# Designing a minibinder for a bacterial 4Fe-4S ferredoxin-type domain-containing protein

Target sequence: MADKPKDEKQVMSRSGKDGWGAENIPYPSGVALIQTRWDLCTGCGTCEMACSMKHFGVIHRELSRVRIYRYLLPIPKSVQNVCCQCSEKERECEKACPQDPPVIHYDKEKFHMVVDQDRCLGSSCGQCQEACPAHVPLFYPPEADYPLVCDLCETNGERRPQCVEVCPNYALEYMAPQFPQHLERIHPDQKAEYLSKRLYPLPKDRLQIPPEELFKEEK

Starting binder, the initial reference: GDDDDDRFYLVFEYALRHGLSPKSPEFRRLMRRYLKPAIERRPELLESRMFRWLQRNGILDFLFEQ

Computed backbone of the complex, before any changes:
């Protein structure tokens, strides 16, 4: 059930008709996000290709606003990490920005996150990245000396999420928020742990690796 | 399909790692080597979401002889 679209016509409207020349059906404006489906992600990286192409015209993982994190242990798995367009109360990145007004903020007229690139202090600051529970804002100077945050691929009032349209496994969806957004707001390491417990649950008392060794940088 | 038939994804992984323009000779050489034969073996790939996205964005144009 989760591996198949609910409505064949609806799926084609979201991805195929916009991107492949048939009939243009616009994505709804307003409050929305890119919902991730980690159980459907194969780690292929095509969403990173589409995102970097849309925003920078090159195929480059470091310039993508959606990122795939790949984990080998205890089982191979991949998770997507992308801004979930937090509510005002949850928008820690905006609150942490030292600039006034904040460089990274939610545009209440466009209904998505925006970054005023020219006012950003650059990658040496990084307070938005540290404040985001999911560690979404990434930098890649000199090409992106500002936080790379999803803007729903909005151009001139029209949204065309390239990552949704390209994903061969339907692992990314354009949709309204479903509260609470707790799982979208956790670090990729935590997403991977959650996925491991759901797909291949092991009793915690059976793990033989001390927790502090599970995430060692050198191992 | 067989997961082995999807070896062309290695081209995209390589491009993502190195930051390649889709117009670069290196990217296009890899596409001719791995993607074009995959399309020839499985023409239905061109109907998939990913390949239609590639076509819409002109990324496959250099492979077409028409």
């Amino acid at each position: 059930m989760a591996d198949k679209p609910k409505d064949e016509k609806q799926v084609m409207s979201r991805s195929g008709k916009d991107g492949w020349g048939a009939e243009n059906i616009p994505y709804p404006s307003g409050v929305a996000l890119i919902q991730t489906r980690w159980d459907l992600c194969t780690g292929c990286g095509t969403c990173e290709m589409a995102c970097s192409m849309k925003h920078f015209g090159v195929i480059h993982r470091e310039l993508s606003r959606v990122r795939i994190y790949r984990y080998l242990l205890p089982i191979p798995k991949s998770v997507q990490n992308v801004c979930c367009q937090c509510s005002e109360k949850e928008r820690e990145c905006e609150k942490a920005c030292p600039q006034d007004p904040p460089v990274i903020h939610y545009d209440k007229e466009k209904f998505h996150m925006v970054v005023d690139q020219d006012r950003c202090l650059g990658s040496s600051c990084g307070q938005c990245q540290e404040a985001c529970p999911a560690h979404v804002p990434l930098f890649y100077p000199p090409e992106a000396d500002y936080p790379l945050v999803c803007d729903l691929c909005e151009t001139n009032g029209e949204r065309r999420p390239q990552c949704v349209e390209v994903c061969p496994n339907y692992a990314l969806e354009y949709m309204a928020p479903q509260f609470p957004q707790h799982l979208e707001r956790i670090h990729p390491d935590q997403k991977a742990e959650y996925l491991s417990k759901r797909l291949y649950p092991l009793p915690k008392d059976r793990l033989q690796i001390p927790p502090e060794e599970l995430f060692k940088e050198e191992k | 399909g067989d997961d082995d038939d999807d070896r062309f994804y290695l081209v995209f992984e390589y491009a993502l790692r190195h930051g390649l323009s889709p117009k670069s000779p290196e990217f296009r050489r890899l596409m001719r080597r791995y993607l074009k034969p995959a399309i020839e073996r499985r023409p239905e790939l061109l109907e998939s979401r990913m390949f239609r996205w590639l076509q819409r964005n002109g990324i496959l144009d250099f492979l077409f002889e028409q």

All structures and binding effects described here are computed, not measured.

## Glutamate in place of Arg17

Problem: What does reversing this charge in the binder's first helix do?

Solution: Predicted affinity is essentially unchanged, so the reference stays. Arg17 sits near the like charge of target Arg61, with which glutamate forms a salt bridge. Binder Leu16 gains a backbone hydrogen bond to target His60, but binder Arg49 and Arg52 leave target Trp20, perhaps offsetting the gains.

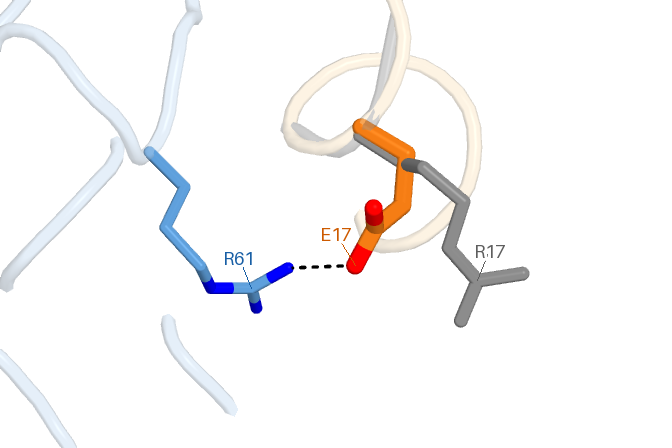
Glutamate (orange) in place of Arg17 (gray), with target Arg61 (blue). Here and below, any dashes link polar atoms that lie close in one sampled model; a bond that most other predictions lack is treated as absent in the text.

## Alanine in place of Pro22

Problem: Can alanine stand in for this binder loop proline?

Solution: Predicted affinity falls sharply. Both residues touch target Met53, and only binder Arg52's contact with target Trp20 disappears. The contacts explain little; proline's rigid ring may hold the loop in shape.

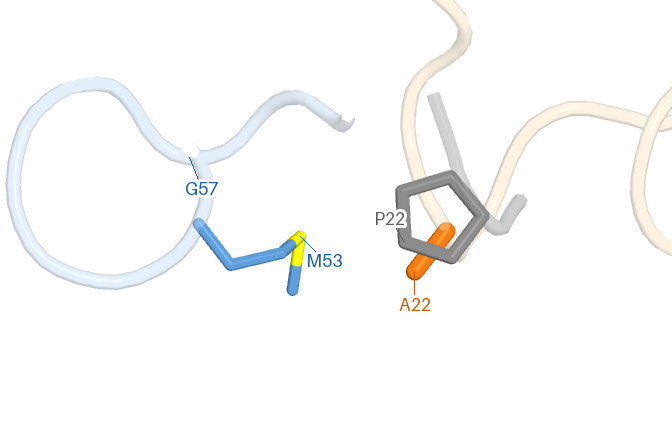
Alanine in place of Pro22, with target Met53 and Gly57.

## Isoleucine in place of Phe12, proline in place of Phe51, methionine in place of Leu54

Problem: How does the binder respond to these substitutions in its first and fourth helices?

Solution: The calculation strongly disfavors the variant and cannot place it reliably. In the reference, Phe12 and Leu54 rest against target Met49, while Phe51 makes no lasting contact. Proline could disrupt the fourth helix, though its effect is not isolated.

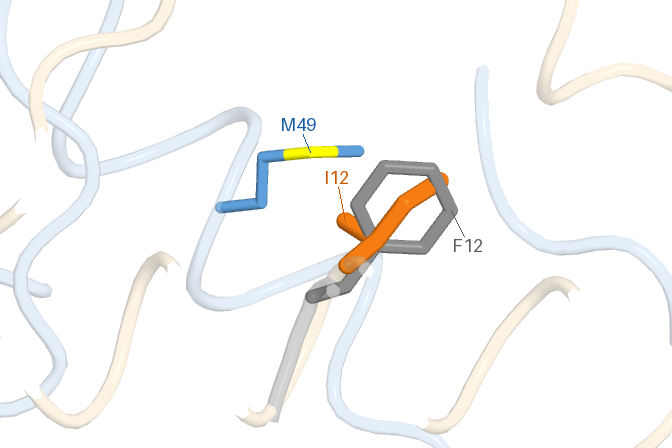
Isoleucine in place of Phe12, overlaid on the reference pose, with target Met49.

## Serine in place of Ala15, glutamate in place of Phe27 and Arg56

Problem: What follows from these substitutions across three binder helices?

Solution: The modelled interface deteriorates greatly, leaving no dependable pose. Ala15 and Phe27 lie against target Ile59, which probably prefers nonpolar neighbors. Glutamate at binder position 56 would also turn a salt bridge with target Glu165 into repulsion. Any of these could contribute.

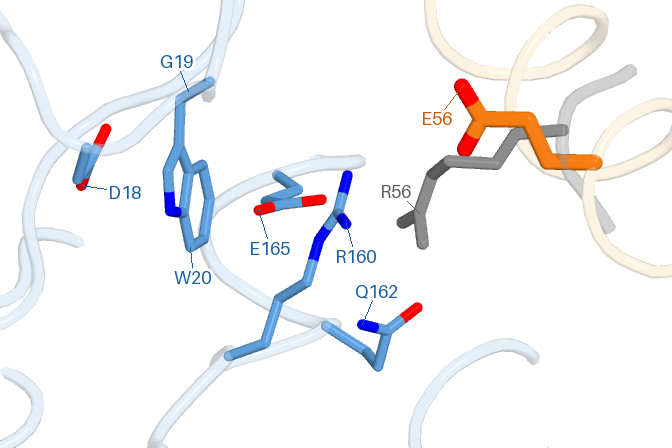
Glutamate in place of Arg56, with target Trp20, Arg160 and Glu165.

## Isoleucine in place of Phe12, arginine in place of Lys36, valine in place of Ala38

Problem: How do these substitutions in the binder's first and second helices fare?

Solution: Predicted affinity rises, and this variant becomes the reference. Ile12 keeps phenylalanine's nonpolar contact with target Met49, while positions 36 and 38 have no stable target contact before or after. Binder Arg49 and Arg52 lose target Trp20, and binder Met50 loses target Val166. These contacts do not explain the gain, and no single substitution can be credited.

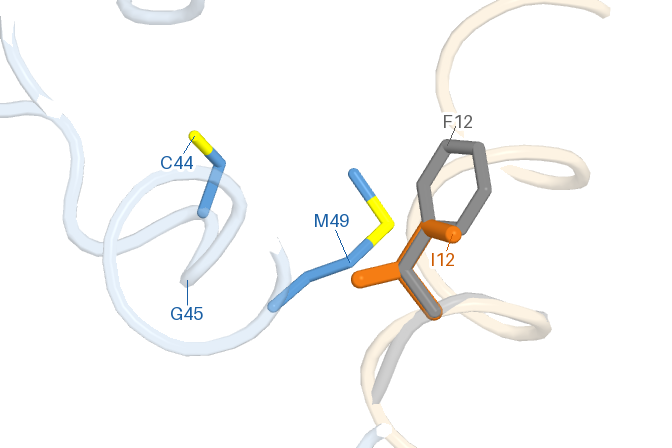
Isoleucine in place of Phe12, with target Cys44, Gly45 and Met49.

## Glutamate in place of Asp3

Problem: Does a longer acidic side chain near the binder's N-terminus matter?

Solution: The modelled interface is about as good as before, and the reference is kept. Neither residue engages the target consistently. Binder Glu13 loses its salt bridge to target Arg70, apparently at little cost.

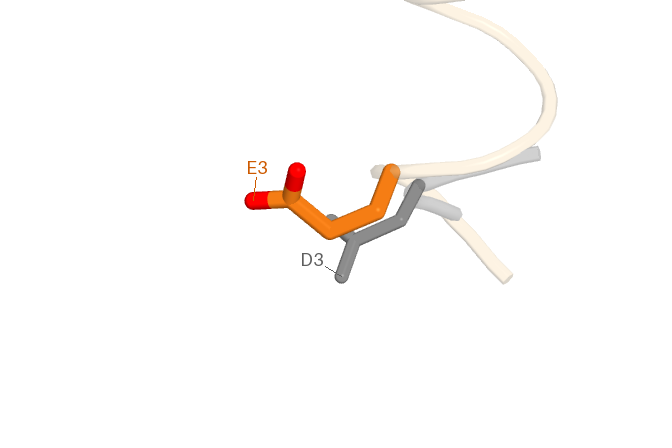
Glutamate in place of Asp3, with no target residue close enough to draw.

## Phenylalanine in place of Arg56

Problem: Does an aromatic ring suit this spot in the binder's fourth helix?

Solution: Predicted affinity falls. Arginine forms a salt bridge with target Glu165, despite the nearby positive charge of target Arg160. Phenylalanine leans on target Trp20 instead, which seems a poor exchange for the charge pair.

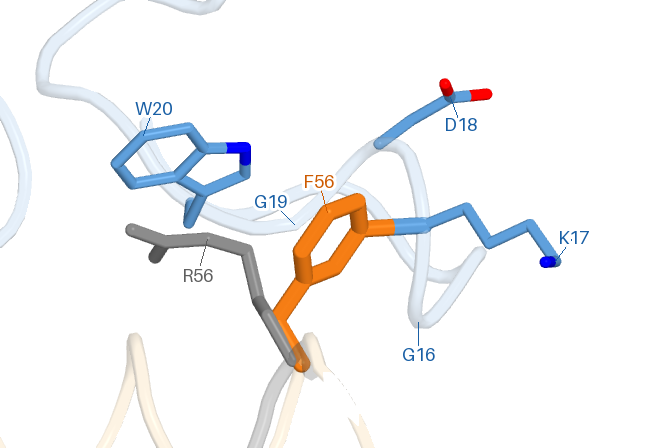
Phenylalanine in place of Arg56, with the old binder overlaid on the new pose, near target Asp18, Gly19 and Trp20.

## Alanine in place of Leu16, lysine in place of Pro22, leucine in place of Arg52

Problem: What happens when two helical positions and a loop position of the binder change together?

Solution: The variant is heavily disfavored by the calculation, and its placement is uncertain. Leu16 nestles among target Gly45, Glu48, Met49, Ile59, His60 and Arg61, a space alanine would probably underfill. Pro22's ring against target Met53 also goes, while Arg52 only grazes target Met12. Their separate effects are unresolved.

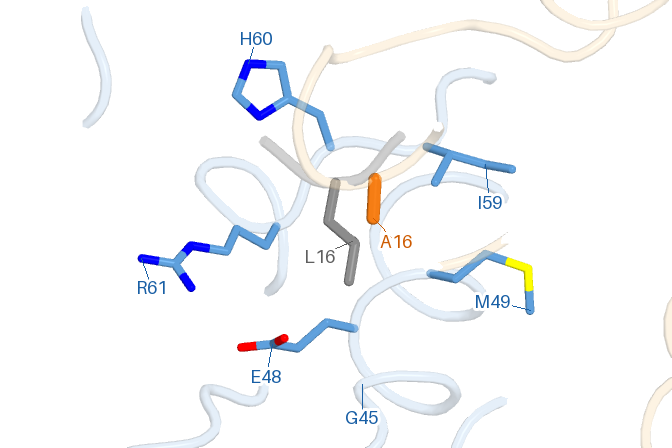
Alanine in place of Leu16, with target Glu48, Met49, Ile59 and Arg61.

## Histidine in place of Arg49, leucine in place of Met50, valine in place of Trp53

Problem: What comes of these substitutions in the binder's fourth helix?

Solution: Predicted affinity falls steeply, with no trustworthy pose. In the reference, Arg49 hydrogen-bonds to the backbone of target Val164 and Cys167, and Met50 touches target Thr46. Trp53 covers target Met49, Ala50, Met53, Glu165 and Val166 and hydrogen-bonds to Gln162. Histidine and valine probably lack the reach, but neither is tested alone.

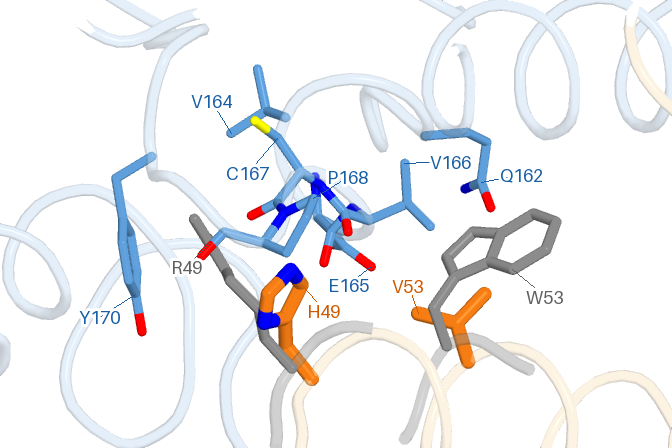
Histidine in place of Arg49 and valine in place of Trp53, overlaid on the reference pose, with target Gln162, Val164, Val166 and Cys167.

## Lysine in place of Leu16

Problem: What does a positive charge do at this position in the binder's first helix?

Solution: The modelled interface deteriorates severely, and no reliable pose emerges. Leucine fits against target Met49 and Ile59, with its backbone hydrogen-bonded to that of target Arg61. Lysine would bring charge into this snug site beside an arginine, suggesting that leucine's shape and nonpolar character matter.

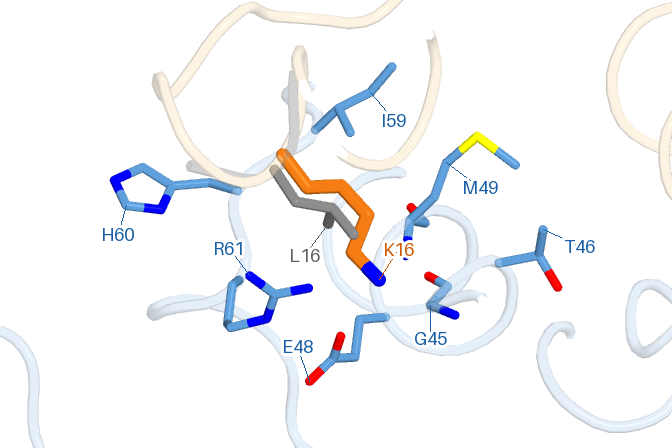
Lysine in place of Leu16, overlaid on the reference pose, with target Met49, Ile59 and Arg61.

## Tryptophan in place of Arg56

Problem: How does the largest aromatic side chain fare in the binder's fourth helix?

Solution: The calculation disfavors it. Tryptophan only brushes target Arg160 and Glu165, and binder Arg49 loses its hydrogen bond to target Cys167. As with phenylalanine, the missing salt bridge to Glu165 is a plausible cause.

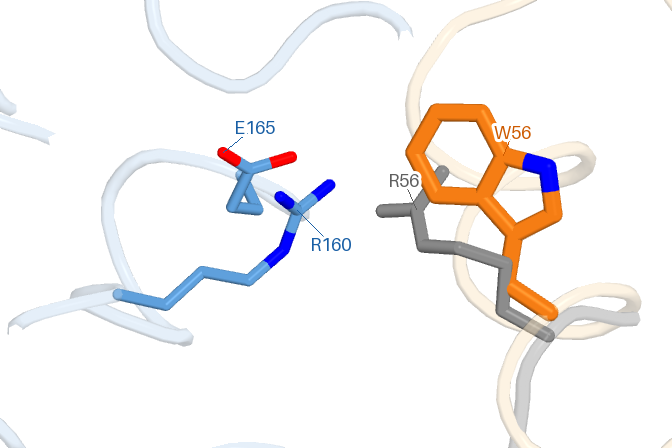
Tryptophan in place of Arg56, with target Arg160 and Glu165.

## Histidine in place of Leu16, methionine in place of Pro22, isoleucine in place of Trp53

Problem: How does the binder take this combination of helix and loop substitutions?

Solution: Predicted affinity falls a long way, and the pose is unresolved. Polar histidine may fit poorly against target Met49 and Ile59, methionine lacks proline's rigidity beside target Met53, and isoleucine cannot supply tryptophan's hydrogen bond to target Gln162. The variant does not separate these possibilities.

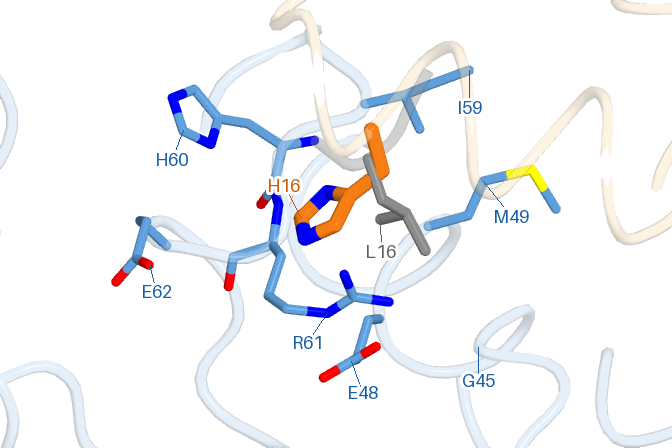
Histidine in place of Leu16, overlaid on the reference pose, with target Met49, Ile59 and His60.

## Phenylalanine in place of Ile12, isoleucine in place of Glu13, glycine in place of Arg49

Problem: What does restoring binder Phe12 alongside two other helix substitutions do?

Solution: The calculation strongly disfavors the variant and finds no convincing placement. Phe12 is accommodated against target Met49 in the starting design, so suspicion falls on the others. Isoleucine cannot make Glu13's salt bridges to target Arg61 and Arg70, and glycine has no side chain to reach target Val164 and Cys167.

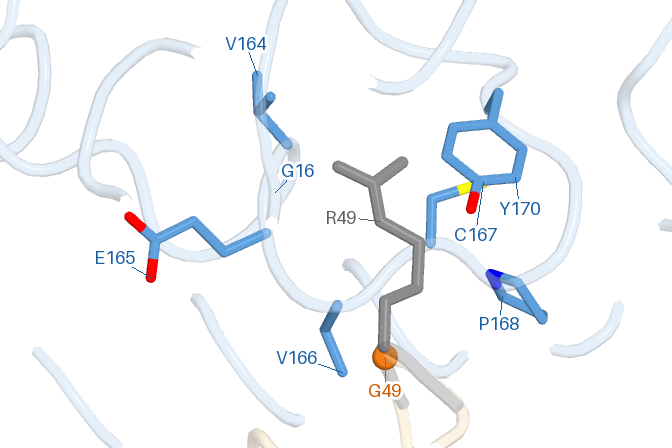
Glycine in place of Arg49, overlaid on the reference pose, with target Val164, Cys167 and Tyr170.

## Phenylalanine in place of Arg49

Problem: Can an aromatic ring take over from this arginine in the binder's fourth helix?

Solution: Predicted affinity falls drastically, leaving the pose in doubt. Arginine lies along target Cys167, Pro168 and Tyr170 while donating hydrogen bonds to the target's backbone. Phenylalanine offers bulk but no donor, so those bonds probably matter.

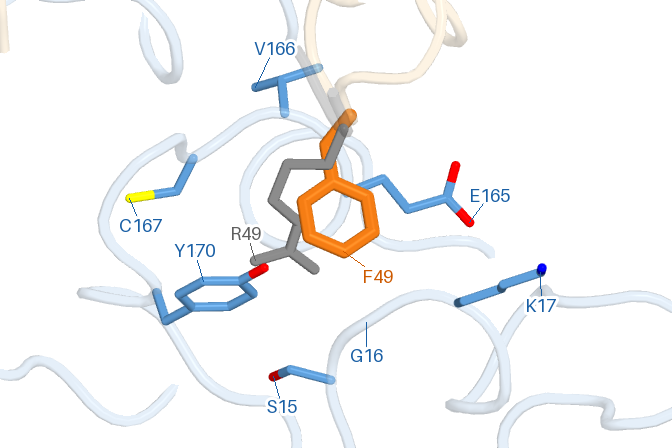
Phenylalanine in place of Arg49, with target Val166, Cys167 and Tyr170.

## Tyrosine in place of Ala15, phenylalanine in place of Arg49, aspartate in place of Leu54

Problem: What happens when two further substitutions accompany binder Phe49?

Solution: The modelled interface deteriorates greatly, without a credible pose. Tyrosine may crowd target Ile59, which Ala15 touches, and aspartate puts charge where Leu54 meets target Met49. Since Phe49 alone produces a large loss, their contributions are unknown.

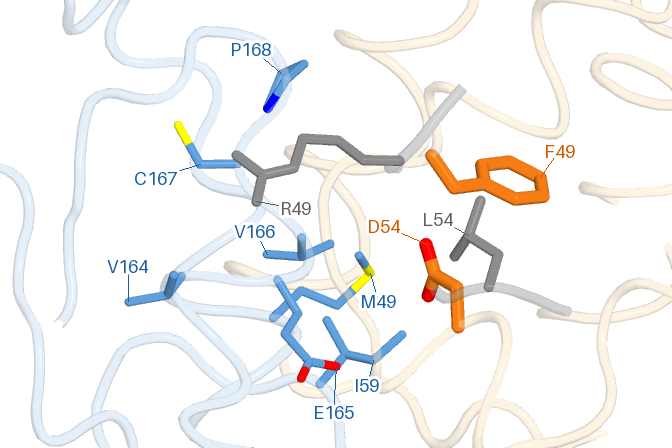
Phenylalanine in place of Arg49 and aspartate in place of Leu54, overlaid on the reference pose, with target Met49, Val164 and Cys167.

## Glutamate in place of Leu20

Problem: What does a negative charge do in this binder loop?

Solution: Predicted affinity holds roughly steady, and the reference stands. Both residues hydrogen-bond to target Ile59 backbone to backbone, which may explain the tolerance. Binder Met50 regains target Val166, while binder Arg49 loses its bond to target Cys167.

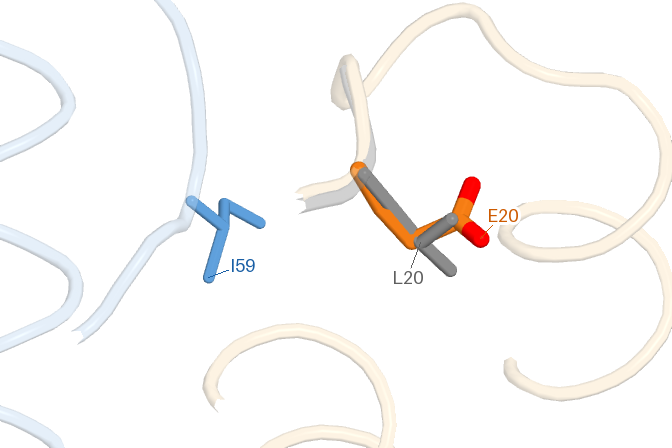
Glutamate in place of Leu20, with target Ile59.

## Tryptophan in place of Arg52

Problem: How does a bulky ring fare at this position in the binder's fourth helix?

Solution: The variant is disfavored by the calculation. Where arginine skims target Met12, tryptophan presses against target Gly16, Lys17 and Glu165, and binder Glu47 gains a salt bridge to Lys17. Binder Arg49 loses its bond to target Cys167, but that also happens with Glu20 at little cost, so the contacts leave the decline unexplained.

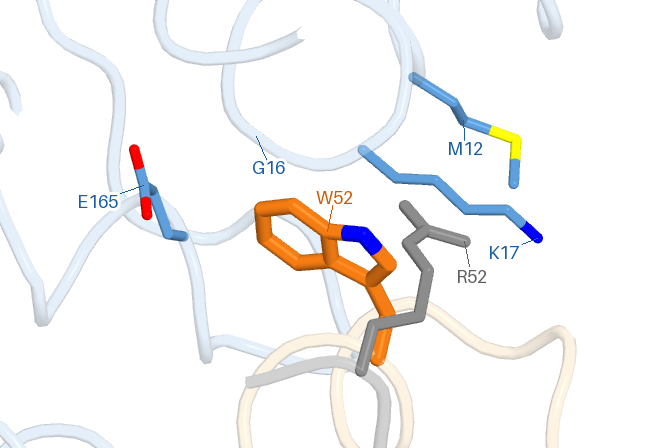
Tryptophan in place of Arg52, with target Met12, Gly16, Lys17 and Glu165.

## Leucine in place of Ile59

Problem: Does moving a side-chain branch matter in the loop after the binder's fourth helix?

Solution: The modelled interface improves, and the variant becomes the reference. Both residues contact target Met53, so the contacts show no clear cause. Leucine's shape may simply fit the methionine better.

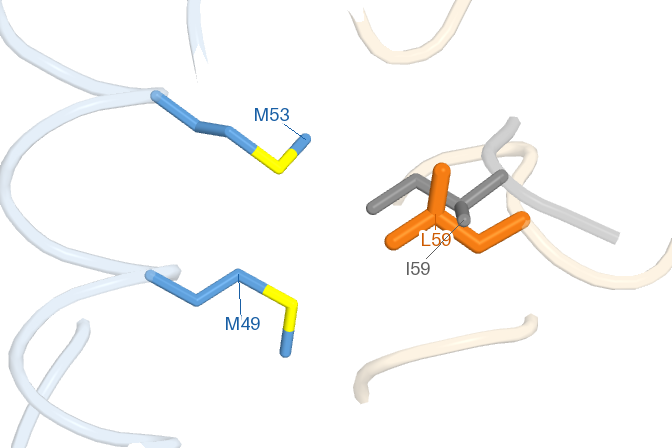
Leucine in place of binder Ile59, with target Met49 and Met53.

## What the predictions favor

The best design carries Ile12, Arg36, Val38 and Leu59. Its modelled interface is confident and improves on the start.

Final sequence: GDDDDDRFYLVIEYALRHGLSPKSPEFRRLMRRYLRPVIERRPELLESRMFRWLQRNGLLDFLFEQ

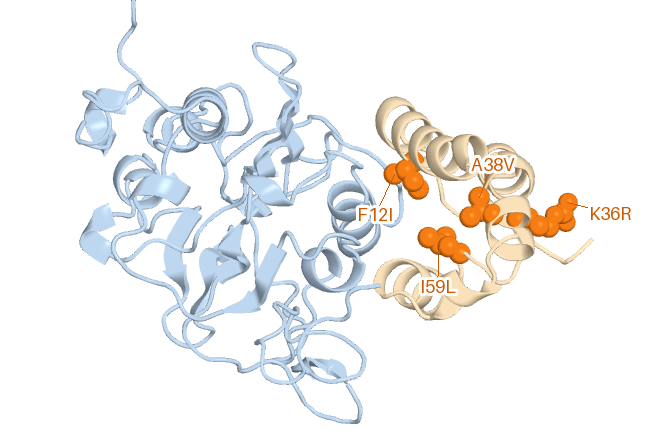
The final complex, with the target pale blue, the binder pale orange and the substituted side chains as orange spheres.

The predictions favor nonpolar cover for target Met49, Met53 and Ile59, supplied by binder Ile12, Ala15, Leu16, Pro22, Phe27, Trp53 and Leu59. Single substitutions support leucine at 16, proline at 22 and leucine at 59; Trp53 has extensive contacts but is never changed alone.

Around that patch, they favor binder Arg49 hydrogen-bonding to the target's backbone at Val164, and binder Arg56 pairing with target Glu165. Binder Glu13 pairs with target Arg61, though its importance is not isolated. Binder positions 3, 17 and 20 tolerate glutamate without predicted benefit.

The calculations argue against lysine at binder position 16, alanine at 22, and aromatic replacements for the arginines at 49, 52 and 56, even where a ring adds contacts.